# Fitting a nanobody to the Arf-GAP domain of stromal membrane-associated protein 1

Picture a short helix running out into a loop, with an acidic patch from early in the chain on one side and the domain's C-terminal tail on the other. That was the surface our nanobody covered on its target, the Arf-GAP domain of human stromal membrane-associated protein 1. All the structures and binding outcomes here came from computation, and none was measured.

The target sequence was: QLILSKLLREEDNKYCADCEAKGPRWASWNIGVFICIRCAGIHRNLGVHISRVKSVNLDQWTAEQIQCMQDMGNTKARLLYEANLPENFRRPQTDQAVEFFIRDKYEKKKYYDKNAIAI

The nanobody began as: EVQLVESGGGLVQPGGSLRLSCAASGFLLNGGVIIGWVRRAPGKGEELVARIAPALGLTYYADSVKGRFTISADISKNTAYLQMNSLRVEDTAVYYCARKYVGGGGGPVSTIWGQGTLVTVSS

Predicted starting complex, target first:
């Protein structure tokens, strides 16, 4: 709880990892990102083999789940999953376009840095 | 103002070494940025030589330079480096430092380039 509140004060964690909506209060703890309620709903539809969603404030967190968030966060996740976004890419803003972007990003790994070594 | 300033190029014999520097200003290397070195040889297209995401500590190298070149970043100096060892004539090119921004803030993905630094490998 205290650790997650501290992480949410980091600049990139103040905005949803996928749509940049201000003040995310949900997370995908296995991916390590803070996301808004709309994107959390989309993440749930990906399936637990891809994304495991929790509320920051309403769910109980294990030490391991909190450590995953500490090790990653929105900056590092963006560098990993969005490494290959095209020049002049603009984040989608409509629900349908955001859903396609989230599926491209995490399900298809379309923009993922395939040669990266995870830390 | 966001800027990249390269230095360290020059004339070197085959088998020699050079270290290129890319000093960044107007942004932090430990943010949502990827720093890369791209080279352009005469009469040839651009080749991504190496890249680093300093906040994540991940690197990539082109097959043509693996084992000979090392990319690194010094966060305290806000500077990225390309150590080039065992240089070959085919490494002769203008080397450009580039920054790709993928972090937050609502703007489009964008890349900025330095002016380039010439590396000539010749007897």
């Amino acid at each position: 709880q205290l650790i997650l509140s501290k992480l949410l004060r980091e600049e990139d964690n103040k905005y949803c990892a996928d749509c940049e909506a201000k003040g995310p209060r949900w997370a995908s703890w296995n991916i390590g990102v803070f996301i808004c309620i709309r994107c959390a709903g989309i993440h749930r539809n990906l399936g637990v083999h891809i994304s495991r969603v929790k509320s920051v404030n309403l769910d109980q967190w294990t030490a391991e789940q909190i450590q995953c968030m500490q090790d990653m966060g929105n900056t590092k996740a963006r560098l990993l999953y969005e490494a290959n976004l095209p020049e002049n890419f603009r984040r989608p803003q409509t629900d349908q376009a955001v859903e396609f972007f989230i599926r491209d990003k995490y399900e298809k790994k379309k923009y993922y840095d395939k040669n990266a070594i995870a830390i | 103002e966001v800027q990249l300033v390269e230095s360290g190029g020059g004339l070197v014999q085959p088998g020699g070494s050079l270290r290129l520097s890319c000093a960044a200003s107007g942004f932090l290397l430990n943010g949502g940025v990827i720093i890369g070195w791209v080279r352009r040889a005469p009469g040839k297209g651009e080749e991504l030589v190496a890249r680093i995401a300093p906040a994540l500590g991940l690197t990539y190298y082109a097959d043509s330079v693996k084992g000979r070149f090392t990319i690194s970043a010094d966060i305290s100096k806000n500077t990225a480096y390309l150590q080039m060892n065992s240089l070959r004539v085919e490494d002769t090119a203008v080397y450009y430092c580039a920054r790709k921004y993928v972090g937050g803030g609502g703007g489009p993905v964008s890349t900025i380039w330095g002016q380039g630094t010439l590396v000539t490998v010749s007897s």

Numbering runs sequentially along each chain, with no antibody scheme. At the outset, the binder's CDR1 lay beside the helix, and CDR2 reached from there to the tail, where binder R51 formed a salt bridge with target D113. CDR3 followed the target loop from A83 to R90 and also reached E20. Each mutant was made from, and compared with, the best design up to that point, which I'll call the parent sequence.

## T111H

We begin in CDR3 with T111H, which was predicted to diminish binding severely. The threonine had hydrogen-bonded to target E87 through both its backbone and its side chain. With histidine there, the model could not place the nanobody reliably. A small hydroxyl group suits a nearby carboxylate, and the larger ring probably could not reproduce that geometry.

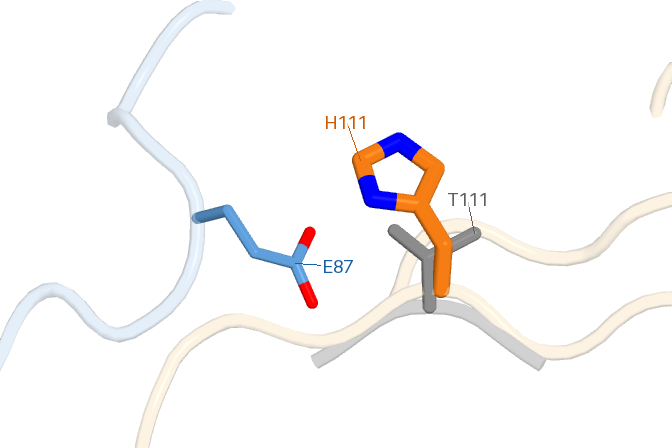
T111H beside target E87, with the old side chain in gray, the new one in orange and the target in blue. In every panel, a dashed line is a polar contact in that particular model; only those that persist from model to model count as bonds in the text.

## G107V

G107V, also in CDR3, left predicted binding about where it was. Neither glycine nor valine kept a lasting contact with the target. Elsewhere, binder L56 gained contact with tail residues A116, I117 and A118, while binder V109 lost its backbone hydrogen bond to target F89. There seemed to be room for a side chain, but little for it to do.

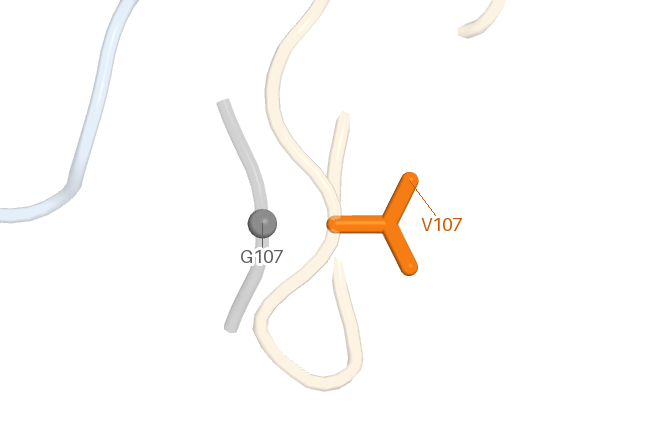
G107V, with no target residue near enough to be shown.

## G32P

Over in CDR1, G32P was computed to be roughly neutral. The glycine had grazed target T75 and L79, and proline did the same while also brushing D12. New contacts appeared elsewhere, including a backbone hydrogen bond between binder T59 and target I117. The loop apparently tolerated proline's restricted backbone without profiting from it.

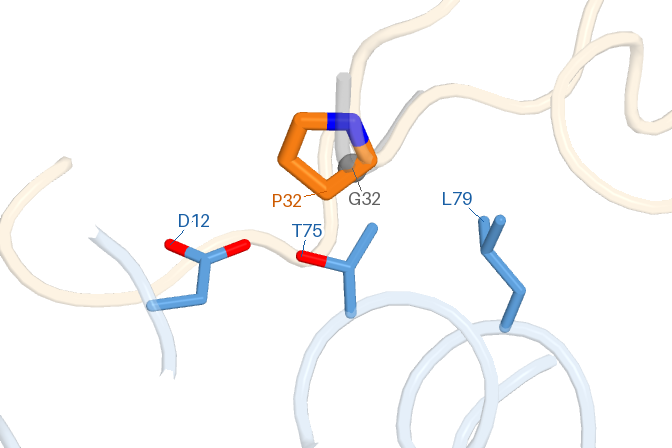
G32P near target D12, T75 and L79.

## P108F

With P108F, the nanobody was about as likely to bind as before, by the model. This CDR3 proline had rested against target N88 and R90. Phenylalanine kept only R90, and the neighboring binder V109 lost its backbone hydrogen bond to target F89. Notice that the bigger ring found no additional partner on this polar stretch.

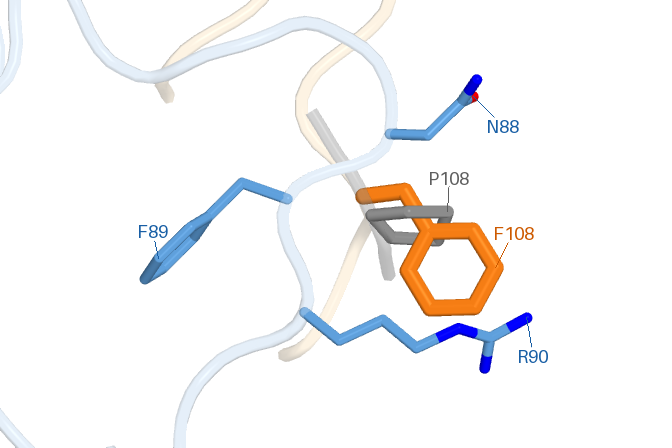
P108F alongside target N88, F89 and R90.

## G32P and L58V

Pairing G32P with L58V again made little predicted difference. P32 only skimmed the target, while in CDR2 the valine kept leucine's contact with target A116 and added I117. CDR3 adjusted too, with binder V102 trading target L79 for R78. Since G32P alone had been neutral, the smaller side chain at 58 appeared acceptable. The starting design remained the parent sequence.

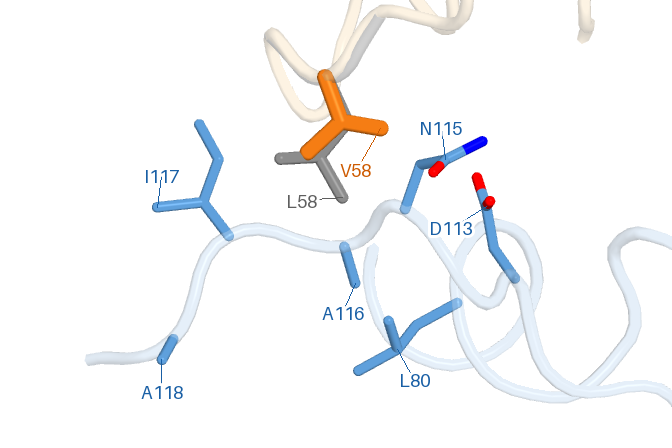
L58V among target L80, D113 and N115 through A118.

## S110R

S110R was predicted to boost binding slightly, and this mutant became the parent sequence. Like the serine, the CDR3 arginine made only glancing contact with target E87. The gains were over at the tail, where binder I52 met I119, binder G57 formed a backbone hydrogen bond with I119, and binder L58 reached A118. A positive charge near a glutamate may have helped, but no salt bridge appeared, so the cause was uncertain.

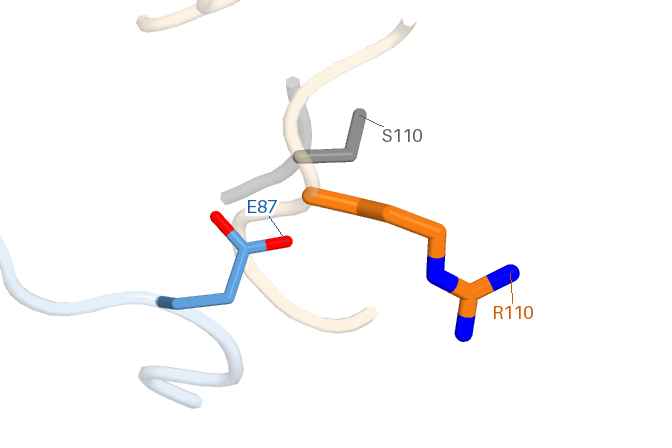
S110R next to target E87.

## G57L

The CDR2 mutation G57L was computed to be neither favorable nor unfavorable. Leucine preserved the backbone hydrogen bond to target I119 and laid its side chain against that residue, while binder A53 lost contact with target L79. I119 is the very end of the target chain, and covering such a potentially mobile residue may have been worth little.

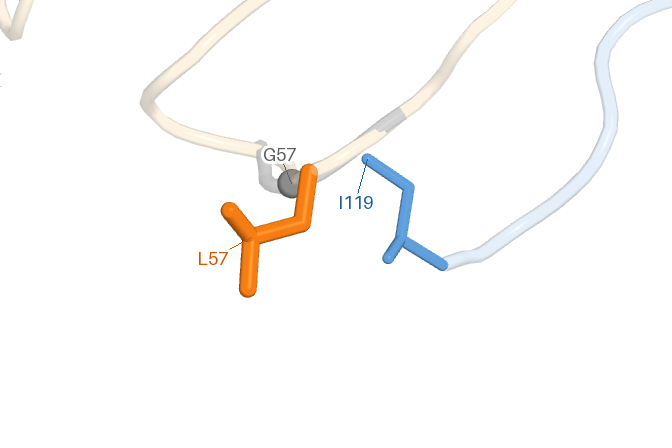
G57L beside target I119.

## G32P with R110 in place

G32P returned on the arginine-bearing parent sequence, and predicted binding hardly moved. Proline again lay at the fringe of target D12, T75 and L79. Binder I52 and G57 let go of target I119, while binder L58 and V109 picked up I117 and P86, respectively. Here too, stiffening this part of CDR1 offered no evident advantage, and the glycine stayed.

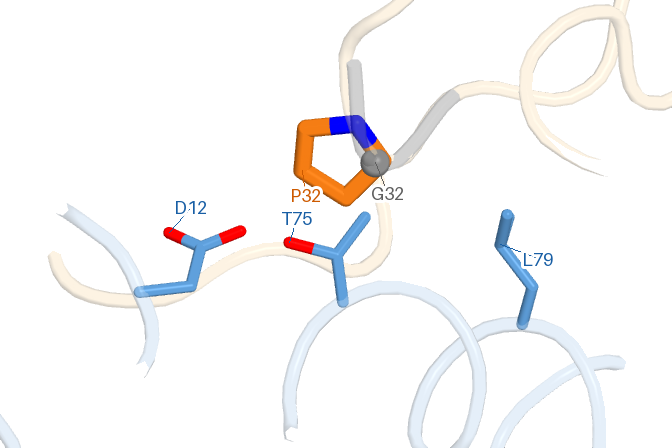
G32P in the R110 background, with target D12, T75 and L79.

## R110N

R110N made the nanobody less likely to bind, by the model. Asparagine, like arginine, scarcely reached target E87. The contacts of binder I52 and G57 with target I119 disappeared, but they had also disappeared in the previous mutant at no cost. Losing the positive charge near E87 was a possible explanation, though the contacts did not settle it.

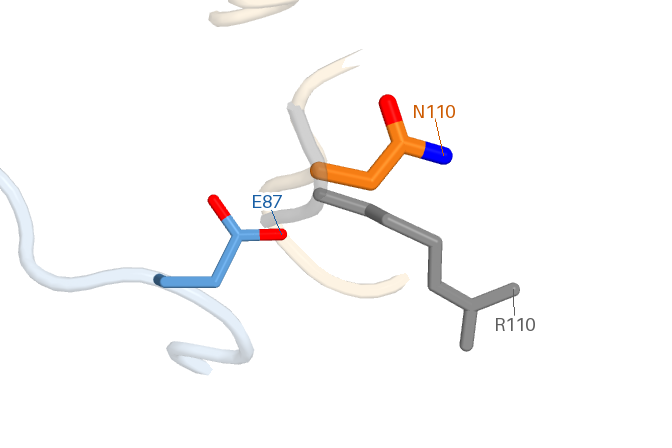
R110N near target E87.

## G31V

Back in CDR1, G31V was computed to be highly unfavorable. The glycine had made only faint contact with target T75 and L79, yet the valine mutant had no dependable bound arrangement. Glycine fits tight spaces and adopts backbone angles that valine resists, and either property might have mattered. A residue with so little contact can still be hard to replace.

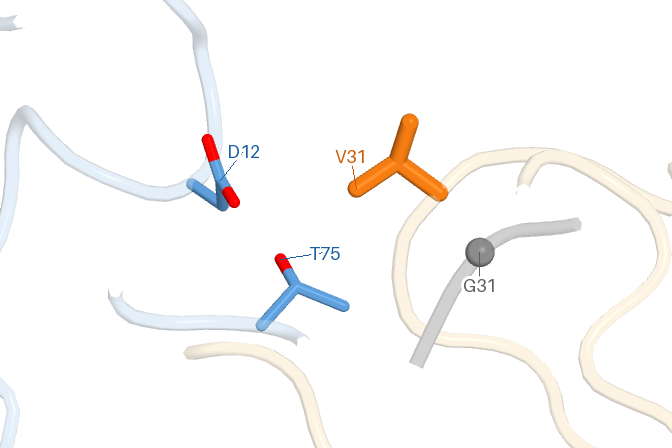
G31V with target D12 and T75.

## V102L

The conservative-looking V102L was predicted to diminish binding. This CDR3 valine had sat against target R78 and L79 on the helix. Leucine kept both, reached E82 and made a backbone hydrogen bond to R91, while CDR2 lost contacts with target L80 and I119. The longer side chain may have disturbed the overall fit, but the contacts gave no clear reason for the decline.

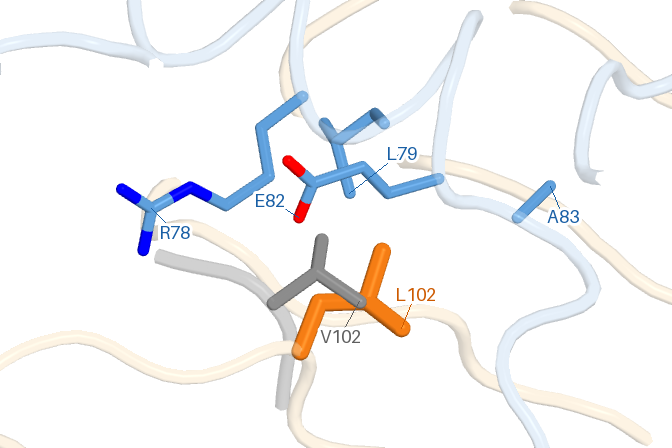
V102L against target R78, L79, E82 and A83.

## K100R and G105P

Together, the CDR3 mutations K100R and G105P left the modelled likelihood of binding essentially unchanged. Arginine retained lysine's hydrogen bonds to the backbone of target A83 and L85 and added a salt bridge with E87. Proline settled against target Y15, whereas glycine had merely brushed E20.

The nanobody also shifted, and binder I34, I52 and A53 lost their respective contacts with target A83, I119 and L79. Gains and losses may have cancelled, and the parent sequence stayed as it was.

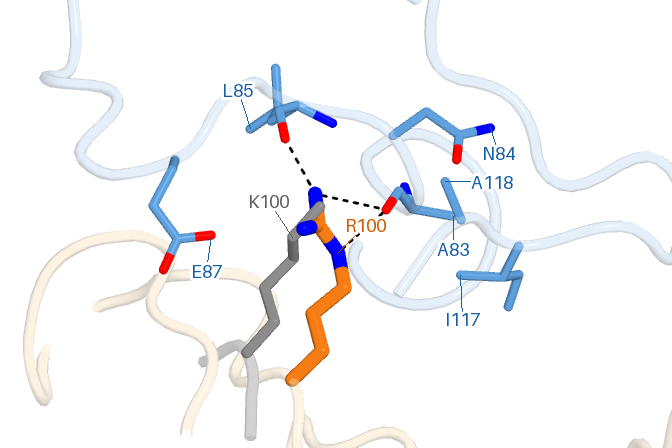
K100R with target A83, N84, L85 and E87, and tail residues I117 and A118.

## L58I and P108G

The combination of L58I and P108G was computed to be unfavorable. In the parent sequence, binder L58 had leaned on target A116 and A118, and binder P108 on N88 and R90. The mutant yielded no trustworthy placement to compare. Isoleucine branches closer to the backbone, and glycine removes both proline's contact surface and its rigidity, so either mutation could have been responsible.

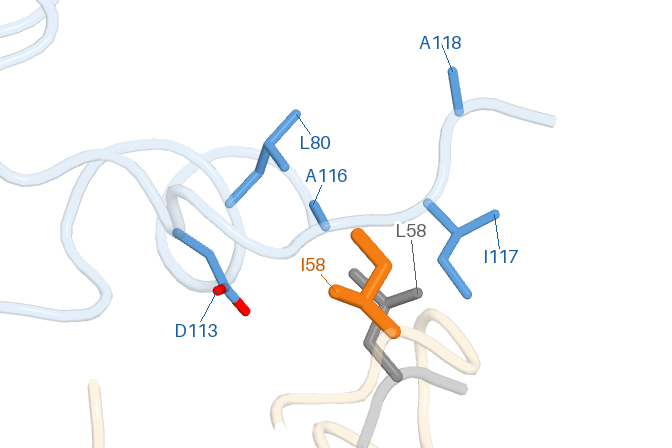
L58I among target L80, D113, A116, I117 and A118.

## I34Y

I34Y, in CDR1, was predicted to boost binding, and it joined R110 in the parent sequence. Isoleucine had made nonpolar contact with target L79 and A83. Tyrosine kept those contacts and added hydrogen bonds to the backbone of L79 and to D113.

Think about what this site offers: a greasy patch with polar partners right beside it. A ring tipped with a hydroxyl can satisfy both, which probably explained the gain. It came even though binder I52 and G57 lost their hold on target I119.

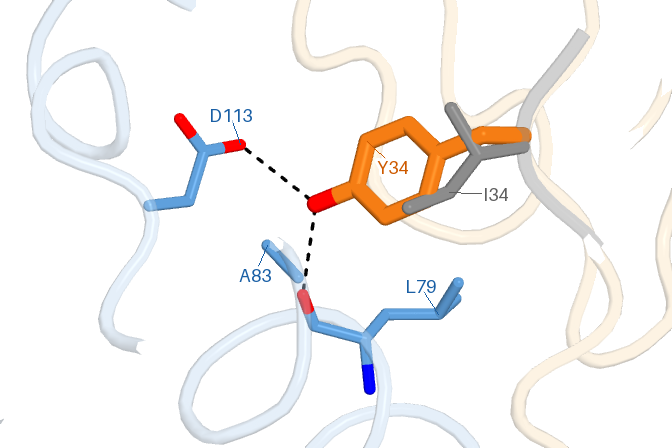
I34Y with target L79, A83 and D113.

## Y34K

At the same position, Y34K left the nanobody far less likely to bind, by the model. Where tyrosine had linked target L79, A83 and D113, lysine gave no credible complex. You might have expected its charge to pair with D113. But a flexible chain lacks the compact nonpolar bulk of isoleucine or tyrosine, and burying a charge beside L79 and A83 was probably costly. Tyrosine stayed.

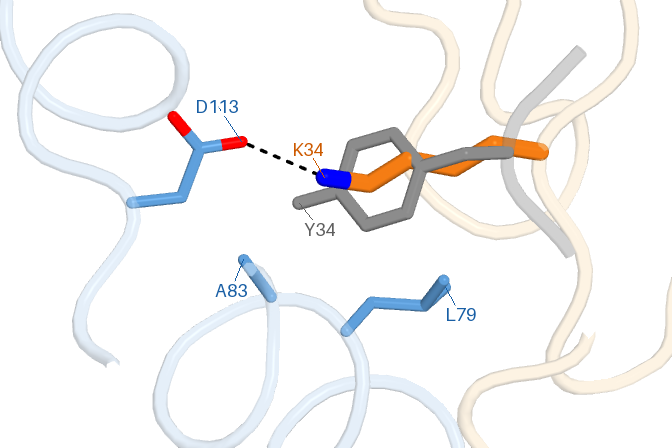
Y34K with target L79, A83 and D113.

## G105P and R110S

G105P combined with R110S was computed to be favorable, and both were carried into the parent sequence. Position 105 went from a marginal contact with target E20 to a proline ring seated against D12 and Y15. Restoring serine at 110 gave up a hydrogen bond that arginine had by then formed with target N88, leaving a light touch on E87.

Nearby, binder V109 gained target P86 and E87, while binder A53, G106 and P108 lost L79, E20 and R90, respectively. Proline often sits well against an aromatic ring, so it was a plausible source of the gain. However, it was never tested alone, and its earlier pairing with K100R had been neutral.

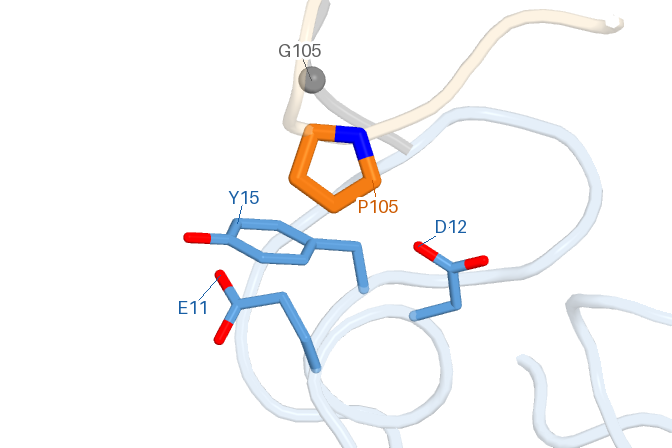
G105P beside target E11, D12 and Y15.

## L58F

In CDR2, L58F was predicted to diminish binding. Leucine had nestled among target D113, A116 and I119, whereas phenylalanine touched A116 and I117. Across the interface, binder K100 lost its hydrogen bond to the backbone of target L85, and binder G103 lost its bond to R78. Given that valine had been tolerated earlier, the ring was perhaps too bulky, easing CDR3 out of position.

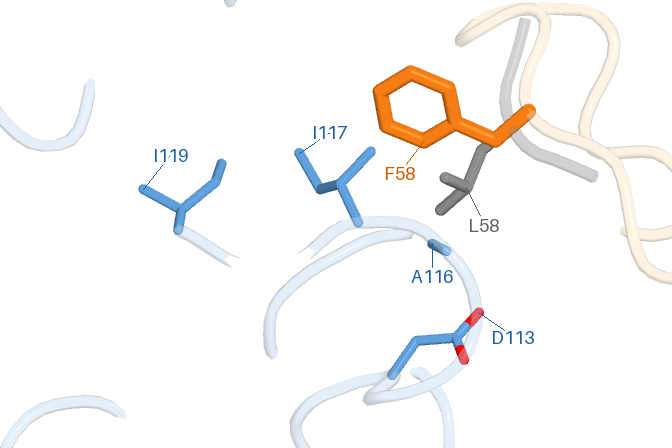
L58F among target D113, A116, I117 and I119.

## The design with I34Y and G105P

The best design overall was the one that emerged from G105P and R110S. Because position 110 had returned to serine, it differed from the start only by I34Y and G105P. By the model, it was far more likely to bind than the starting nanobody, although confidence in its predicted interface was moderate.

Its sequence was: EVQLVESGGGLVQPGGSLRLSCAASGFLLNGGVYIGWVRRAPGKGEELVARIAPALGLTYYADSVKGRFTISADISKNTAYLQMNSLRVEDTAVYYCARKYVGGPGGPVSTIWGQGTLVTVSS

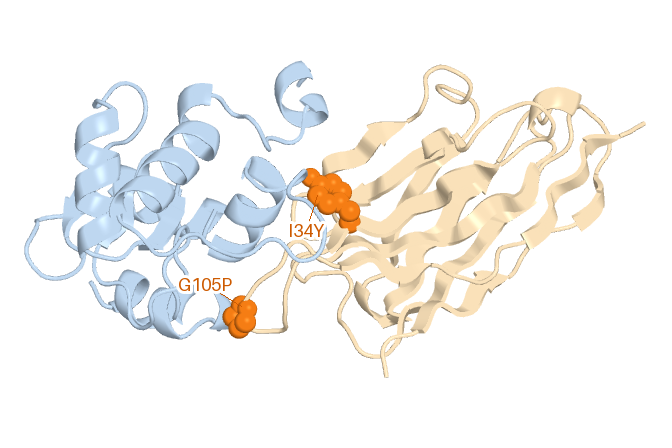
The whole final complex, with the target in pale blue, the binder in pale orange and the side chains from I34Y and G105P as orange spheres.

## What this target wanted from a binder

At the center, the predictions favored a side chain with both nonpolar bulk and a hydrogen-bonding tip: binder Y34, joining target L79, A83 and D113. Around it, the aliphatic binder residues L56 and V102 covered the helix. At the tail, binder R51 supplied a positive charge for target D113, Y60 lay against N115, and position 58 suited leucine, with valine apparently tolerated.

Along CDR3, the favored design used K100 to donate hydrogen bonds to the backbone of target A83 and L85, V109 to lie along L85 through N88, and the small, polar T111 to hold E87. Binder G103 bonded to target R78 through its backbone, P108 met N88, and P105, favored in company with Y34 and S110, covered D12 and Y15.

The predictions argued most strongly against histidine at binder position 111, valine in place of G31 and lysine at 34. They also disfavored extra bulk at 58 and 102, asparagine in place of R110, and L58I together with P108G. Added contacts at the tip of the target's tail brought no consistent reward, and the clearest predicted gain from a single mutation came from matching the mixed chemistry at the middle of the site.